Substitutions in a nanobody against a ParB/Sulfiredoxin domain-containing protein

The target is a ParB/Sulfiredoxin domain-containing protein from Thermodesulfobacteriota.

Target sequence: MLKKKSKLLSVNKNYVPSSDDDGDELYRNGIFVFNITKMIEYVCKHKDEIVLESIEVKAYRKGFSELTESHIDKTDVASPIILAEISPGRYNVINGNHRLEKAYRMEMEYITAYKLKPEQHMPFLTSLKAYHAYIEYWNSKIKDGIL

Starting nanobody, numbered sequentially rather than by an antibody scheme: QVQLVESGGGLVQPGGSLRLSCAASGSFFSIADHGWYRQAPGKQRELVAHIDSDGSTNYADSVKGRFTISRDNAKNTVYLQMNSLKPEDTAVYYCNEGFNFGGGPPDNWDEDDISWGQGTQVTVSS

The predicted pose of the binder on its target:
């Protein structure tokens, strides 16, 4: 694995949060709400620009209690999951938790994932407040590492 | 680095009440998730209550209807109101603060994005 140097993020004054159109699926964690429908469309159209890697199933499986058992059986573990970089060098699963749980139960060591950098996933946040908060948090992690 | 300081623990009789407080020192309190966990002797740490940055709450079944998590963004403080206390509530209670951009309540203790307090003892005994 190549070690990448992370940089501070700057606020784009022209930033517009993703809309929440009828029928869109959202991924929620408090104020950090991503439009998953639009994110998947982006990934499908820009596969050549997005890092695709094998990742360790154990490292990303978090023992989620809100999974639907019937959905786990129906997932295709060959289909890549989606990770978003939440702080420098750290990624969370934002799409594919059922596939990850199935892979874990099958005792797979690795699963394939698209790894989105901040500039690739921030457009899909649905609020300006979340956008600013994310940048402040990211930058604080870089400053902590310097100290 | 966030520091978390729990207070309000102590000895109380069954049926009594306590209010735990958790004061946080960080700049990101209002956008973080917070939780209370407890650990009895010889047992694993377990979730008691969780509150996310938009105010949504989750509770362990064993405490539903008796315990209430809340927070005050102006004071950077999380509270656990514990009513109708039982001997089985005896434990060290820990608060945490996490930045969970894609998950629910934390269910392990070694997450790099989670800060923990040192704990406060609650003892429910006659």
């Amino acid at each position: 694995m190549l070690k990448k140097k992370s940089k501070l993020l700057s606020v784009n004054k022209n930033y517009v949060p993703s809309s929440d159109d009828d029928g869109d699926e959202l991924y929620r964690n408090g104020i950090f709400v991503f439009n998953i429908t639009k994110m998947i469309e982006y990934v499908c159209k820009h596969k050549d620009e997005i890092v695709l890697e094998s990742i360790e199933v154990k490292a990303y499986r978090k023992g989620f209690s809100e999974l639907t058992e019937s959905h786990i059986d129906k997932t295709d573990v060959a289909s890549p999951i989606i990770l978003a970089e939440i702080s420098p060098g750290r990624y969370n699963v934002i799409n594919g938790n059922h596939r990850l749980e199935k892979a874990y139960r099958m005792e797979m060591e690795y699963i394939t994932a698209y790894k989105l950098k901040p500039e690739q996933h921030m457009p899909f946040l649905t609020s300006l407040k979340a956008y600013h908060a994310y940048i402040e948090y990211w930058n604080s992690k870089i400053k902590d590492g310097i100290l | 680095q966030v520091q978390l300081v729990e207070s309000g623990g102590g000895l109380v009789q069954p049926g009594g009440s306590l209010r735990l407080s958790c004061a946080a020192s960080g700049s990101f309190f209002s956008i973080a998730d917070h939780g209370w966990y407890r650990q009895a002797p010889g047992k694993q740490r377990e979730l008691v209550a969780h509150i996310d940055s938009d105010g949504s709450t989750n509770y362990a079944d064993s405490v539903k209807g008796r315990f209430t998590i809340s927070r005050d963004n102006a004071k950077n403080t999380v509270y656990l109101q514990m009513n109708s206390l039982k001997p089985e509530d005896t434990a060290v209670y820990y608060c945490n603060e996490g930045f969970n951009f894609g998950g629910g309540p934390p269910d392990n203790w070694d997450e790099d994005d989670i800060s923990w307090g040192q704990g406060t003892q609650v003892t429910v005994s006659s």

All structures and effects on binding described here are computed predictions, not laboratory measurements.

True or false: a candidate with I31K, F101Y and P105I binds less tightly than the starting nanobody. False; it is predicted to bind far more tightly and becomes the running best. In CDR1, K31 keeps the contacts with target I31 and A133 and adds a salt bridge to E136. In CDR3, Y101 retains target F32, I86 and Y134, reaches F34, A84 and L125, and hydrogen-bonds to H121 and, through its backbone, N92. Binder I105 meets target F64, where proline had no steady partner. This candidate alone cannot apportion the credit.

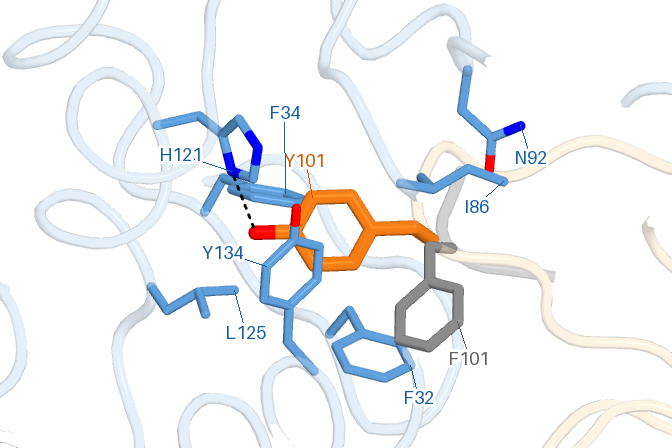
Binder F101Y, old side chain gray and new orange, with target residues including F32, H121 and Y134 in blue. Dashes in these pictures mark polar contacts in a single prediction; the description keeps to bonds found in a majority of the models.

Suppose G104S is introduced in CDR3. What happens to binding? Predicted binding decreases, so glycine stays. Glycine only grazes target Y27, N29, K62 and F64, while serine rests against K62. Target K141 trades a hydrogen bond with binder D112 for a salt bridge with D113. These mixed changes do not clearly explain the decline.

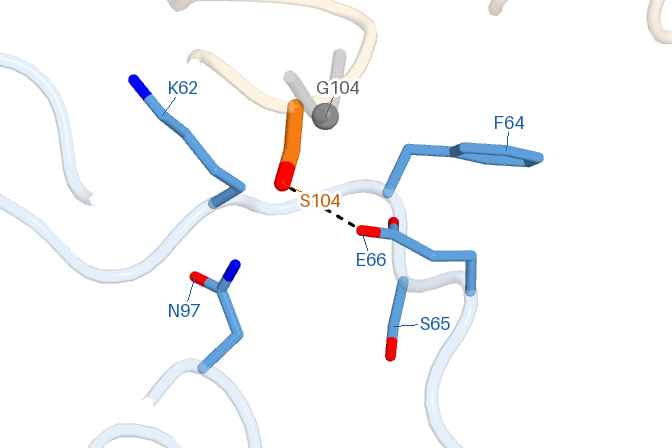
G104S beside target K62, F64 and S65.

Is binding lower or higher after S56R in CDR2 and I114T in CDR3? Higher, by prediction, and both carry forward. Neither original residue has a steady target contact, nor does T114. R56 lies against target R28 despite their like charges, and binder D54 gains a salt bridge to R28. That bridge may help, but neither substitution is tested alone.

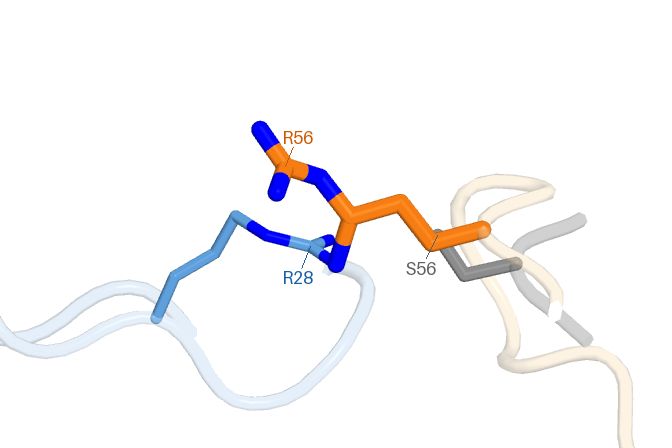
S56R beside target R28.

True or false: G103M in CDR3 weakens binding relative to the running best. False; modelled binding tightens, and methionine is kept. Glycine hardly engages the target, whereas methionine lies against target K62 and N92. Binder G104 and N108 also gain backbone hydrogen bonds to target Y27 and K62, respectively, suggesting that the flexible side chain helps seat the loop.

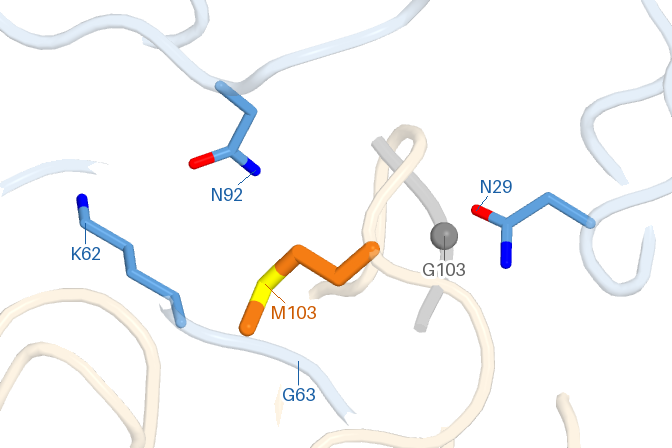
G103M with target N29, K62, G63 and N92.

What happens to binding if Y101F is introduced? Predicted binding falls sharply, so tyrosine stays. Phenylalanine still sits among the target's aromatic residues, but loses the hydrogen bonds to H121 and N92 and the contacts with A84, I94 and L125, and the nanobody shifts. Since the side chains differ only by a hydroxyl, that group probably anchors the ring in this largely hydrophobic pocket.

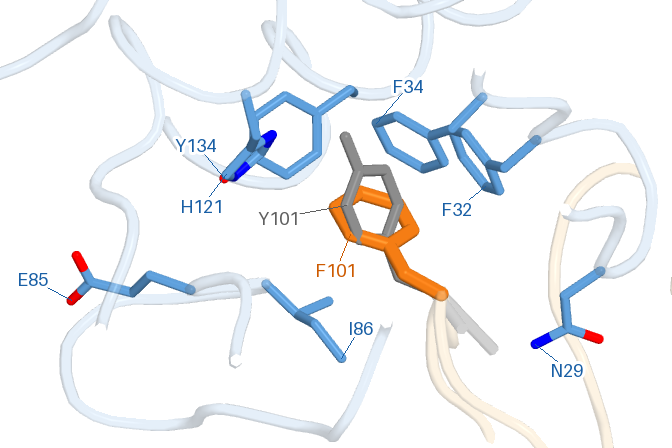
Y101F among target F32, F34, I86, H121 and Y134.

Does I105P leave binding lower or higher? Far lower in the prediction, and isoleucine remains. Proline still touches target F64 but loses the backbone hydrogen bond to it, and binder G104 and N108 lose theirs to the target too. Proline's rigid ring and missing amide hydrogen plausibly disrupt this run of backbone pairing.

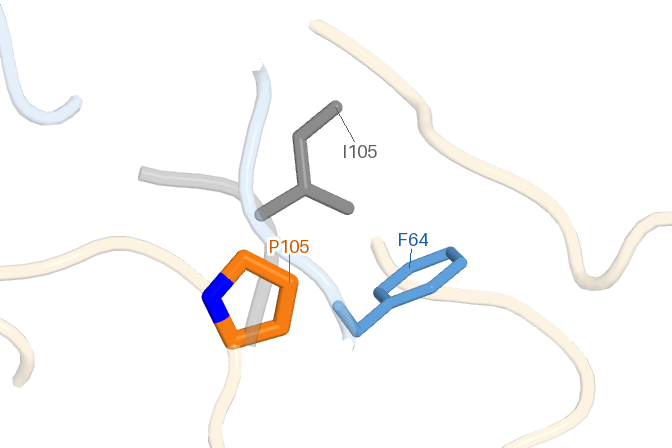
I105P beside target F64.

True or false: the CDR3 candidate D107V binds less tightly than the running best. False; computed binding is roughly equal, and D107 is retained. Both residues touch target F64. Valine adds contact with target G63 and a backbone hydrogen bond to K62, but binder M103 and N108 lose some packing, which may cancel the gain.

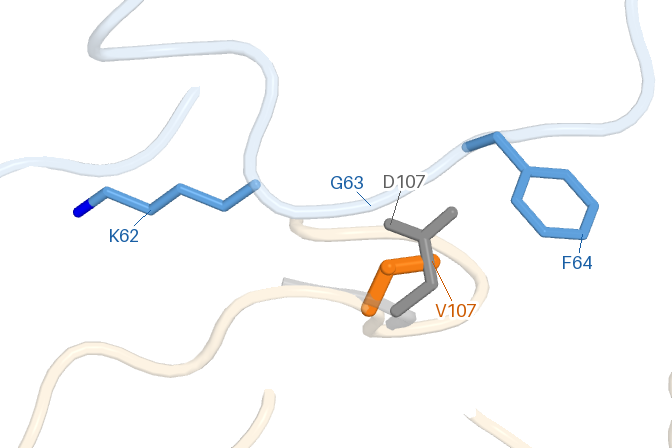
D107V with target K62, G63 and F64.

Suppose CDR3 receives N108W. How does binding respond? It is predicted to drop steeply, and the substitution is discarded. Asparagine rests against target K62 and pairs with its backbone. With tryptophan the nanobody cannot be placed reliably, so crowding by the large ring is only a possible explanation.

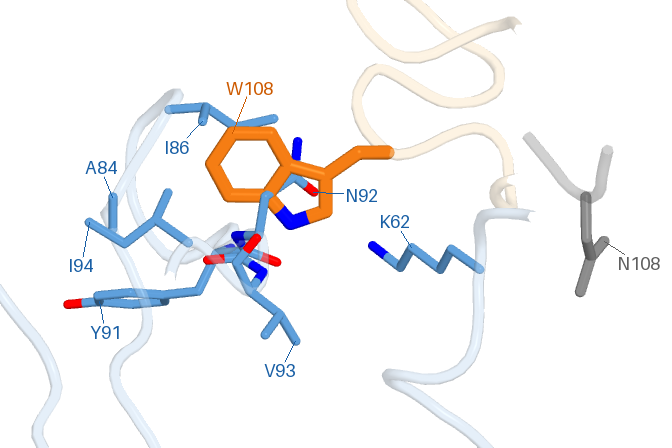
N108W overlaid on the earlier pose, near target K62, I86, Y91 and N92.

Is binding lower or higher after R56S, N100D and M103E together? Much lower, as modelled, and none is kept. In the running best, R56 is near target R28, N100 in CDR3 hydrogen-bonds to target N29, and M103 touches target K62 and N92. The candidate has no dependable binding geometry. Partly burying two new carboxylates could be costly, but no single substitution can be blamed.

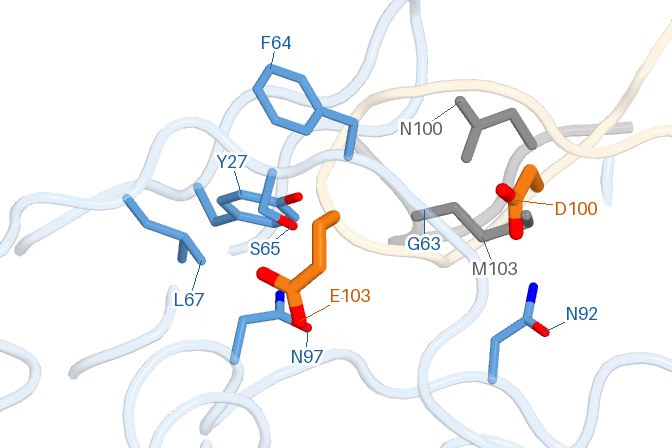
M103E and N100D overlaid on the earlier pose, with target Y27, F64 and N92.

True or false: combining F28S, G102E and I105L weakens binding. True; the predicted loss is large, and the running best stands. Beforehand, F28 in CDR1 covers target A133, E136 and Y137, the G102 backbone in CDR3 bonds to target Y27 and N29, and I105 pairs with target F64. The new complex is too uncertain to show which interactions fail.

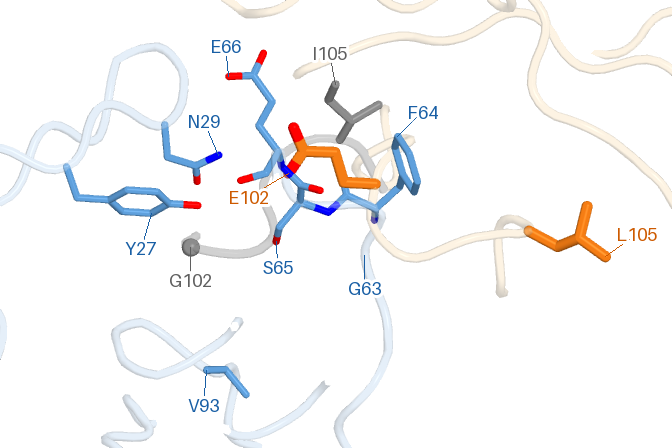
G102E and I105L overlaid on the earlier pose, with target Y27, N29 and F64.

What happens to binding with G102M alone? Predicted binding decreases greatly, so G102 stays. No trustworthy arrangement emerges for this candidate. Glycine's backbone bonds to target Y27 and N29 probably require a close approach or a loop conformation that a long side chain prevents.

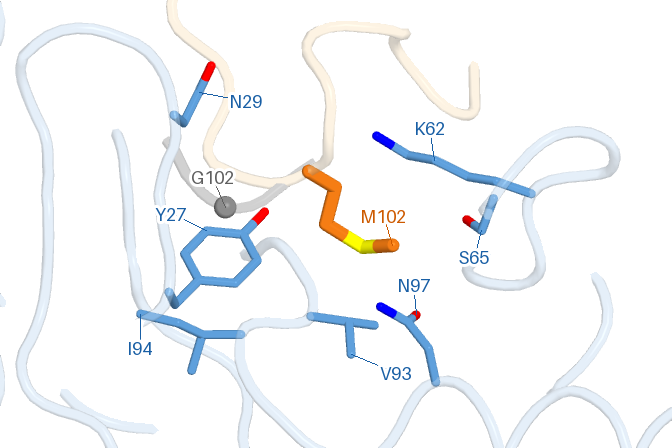
G102M with target Y27, N29, V93 and I94.

Is binding lower or higher after N58G in CDR2? Far lower by computation, and asparagine is retained. N58 only brushes target E66, and the candidate's placement is uncertain, so the contacts do not explain the loss. Glycine may loosen the nanobody's own structure.

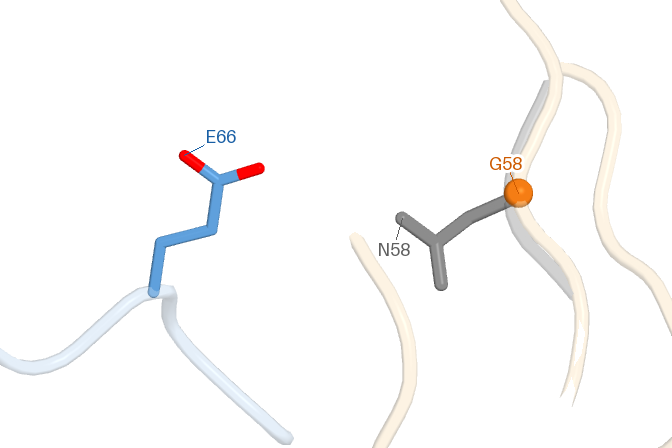
N58G overlaid on the earlier pose, near target E66.

True or false: the K31I candidate binds less tightly than the running best. True, by a wide predicted margin, so lysine stays. Isoleucine preserves the contacts with target I31 and A133 but cannot form the salt bridge to E136. Binder F99 also loses target I86, and binder D110 its bridge to target K62. Lysine likely suits this site by offering both a hydrocarbon stem and a charged tip.

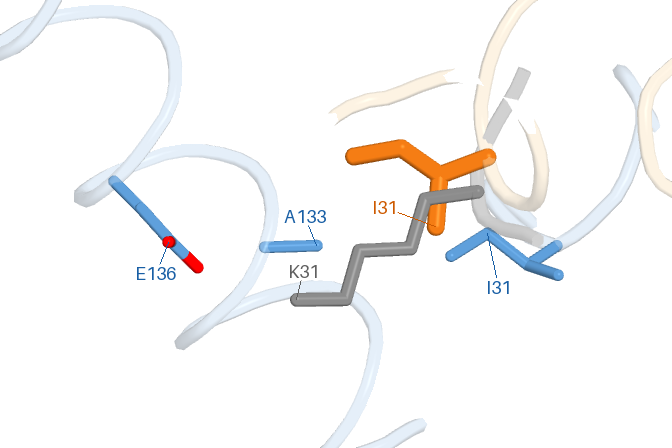
Binder K31I with target I31, A133 and E136.

Suppose D54L, G104R and N108D are introduced together. What happens to binding? It is expected to fall greatly, and all three are dropped. Binder position 54 loosens from target G30 and I31, while 104 and 108 lose their backbone bonds to target Y27 and K62. The new residues only skim the surface and the nanobody shifts, with each substitution's share unresolved.

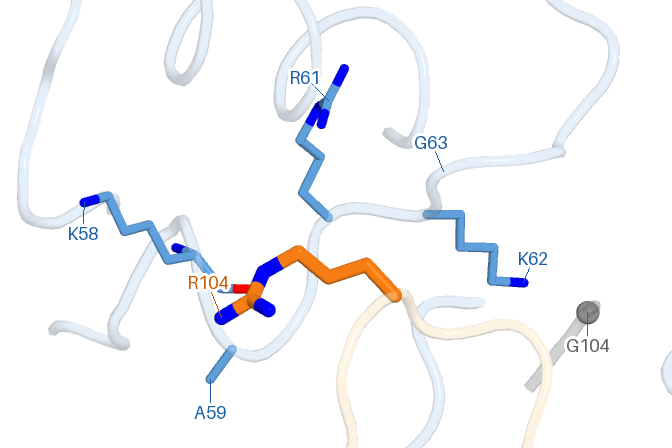
G104R near target K58, A59 and K62, with the earlier binder overlaid on the new pose.

Does M103W make binding lower or higher? Much lower in the prediction, so methionine remains. Its contacts with target K62 and N92 give way to a complex that cannot be modelled with confidence. Since methionine outperforms glycine here, the site seems to welcome a slender, flexible side chain but not a broad, rigid ring.

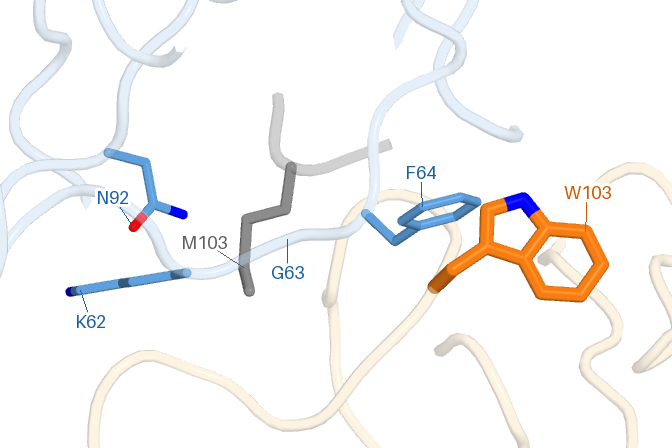
M103W overlaid on the earlier pose, with target K62, G63, F64 and N92.

True or false: N108Q weakens binding relative to the running best. False; predicted binding is tighter, and glutamine is adopted. It keeps the backbone pairing with target K62, although asparagine's packing there and binder D110's salt bridge to K62 disappear. The contacts leave the improvement unexplained.

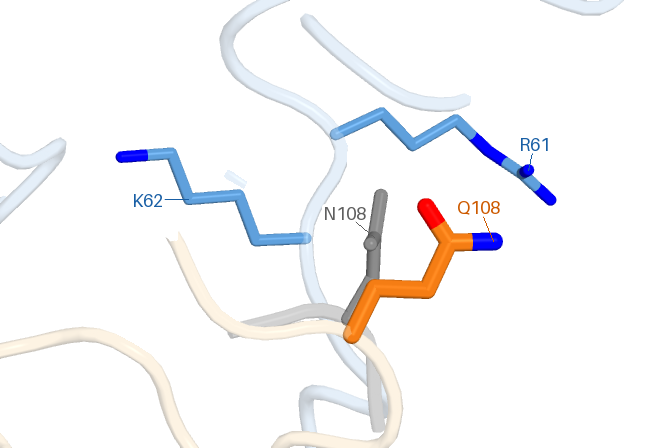
N108Q beside target R61 and K62.

The best design overall carries I31K, S56R, F101Y, G103M, P105I, N108Q and I114T, and is predicted to bind far more tightly than the starting nanobody.

Final sequence: QVQLVESGGGLVQPGGSLRLSCAASGSFFSKADHGWYRQAPGKQRELVAHIDSDGRTNYADSVKGRFTISRDNAKNTVYLQMNSLKPEDTAVYYCNEGFNYGMGIPDQWDEDDTSWGQGTQVTVSS

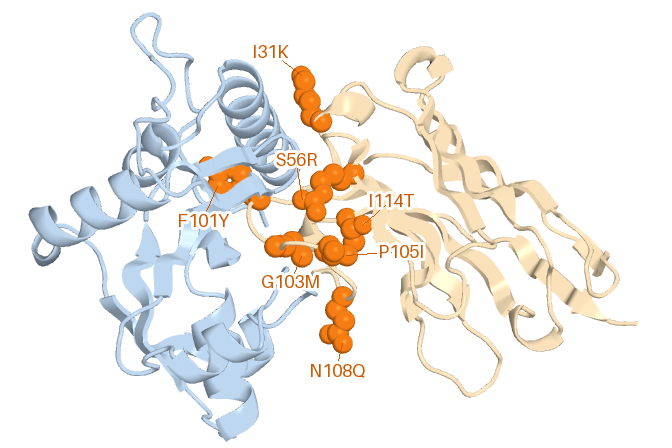
The final complex, with the target pale blue, the binder pale orange and the side chains that differ from the start as orange spheres.

The predictions favor an interface led by CDR3. Binder position 101 calls for tyrosine, with its ring in the target's hydrophobic pocket and its hydroxyl available to H121. Glycines at 102 and 104, flexible methionine at 103, isoleucine at 105 and glutamine at 108 support backbone hydrogen bonds to target Y27, N29, K62 and F64, while position 107 accepts aspartate or valine. In CDR1, lysine is favored at 31, opposite target E136.

Around this core, the modelled binder sets aromatic F28 and F99 against target Y137, CDR2 residues 52 to 54 against target G30 and I31, and acidic D110, D112 and D113 against target R90, though none of these is tested individually. The predictions argue against phenylalanine at binder position 101, a long side chain at 102, tryptophan at 103 or 108, serine at 104, proline at 105, isoleucine at 31 and glycine at 58.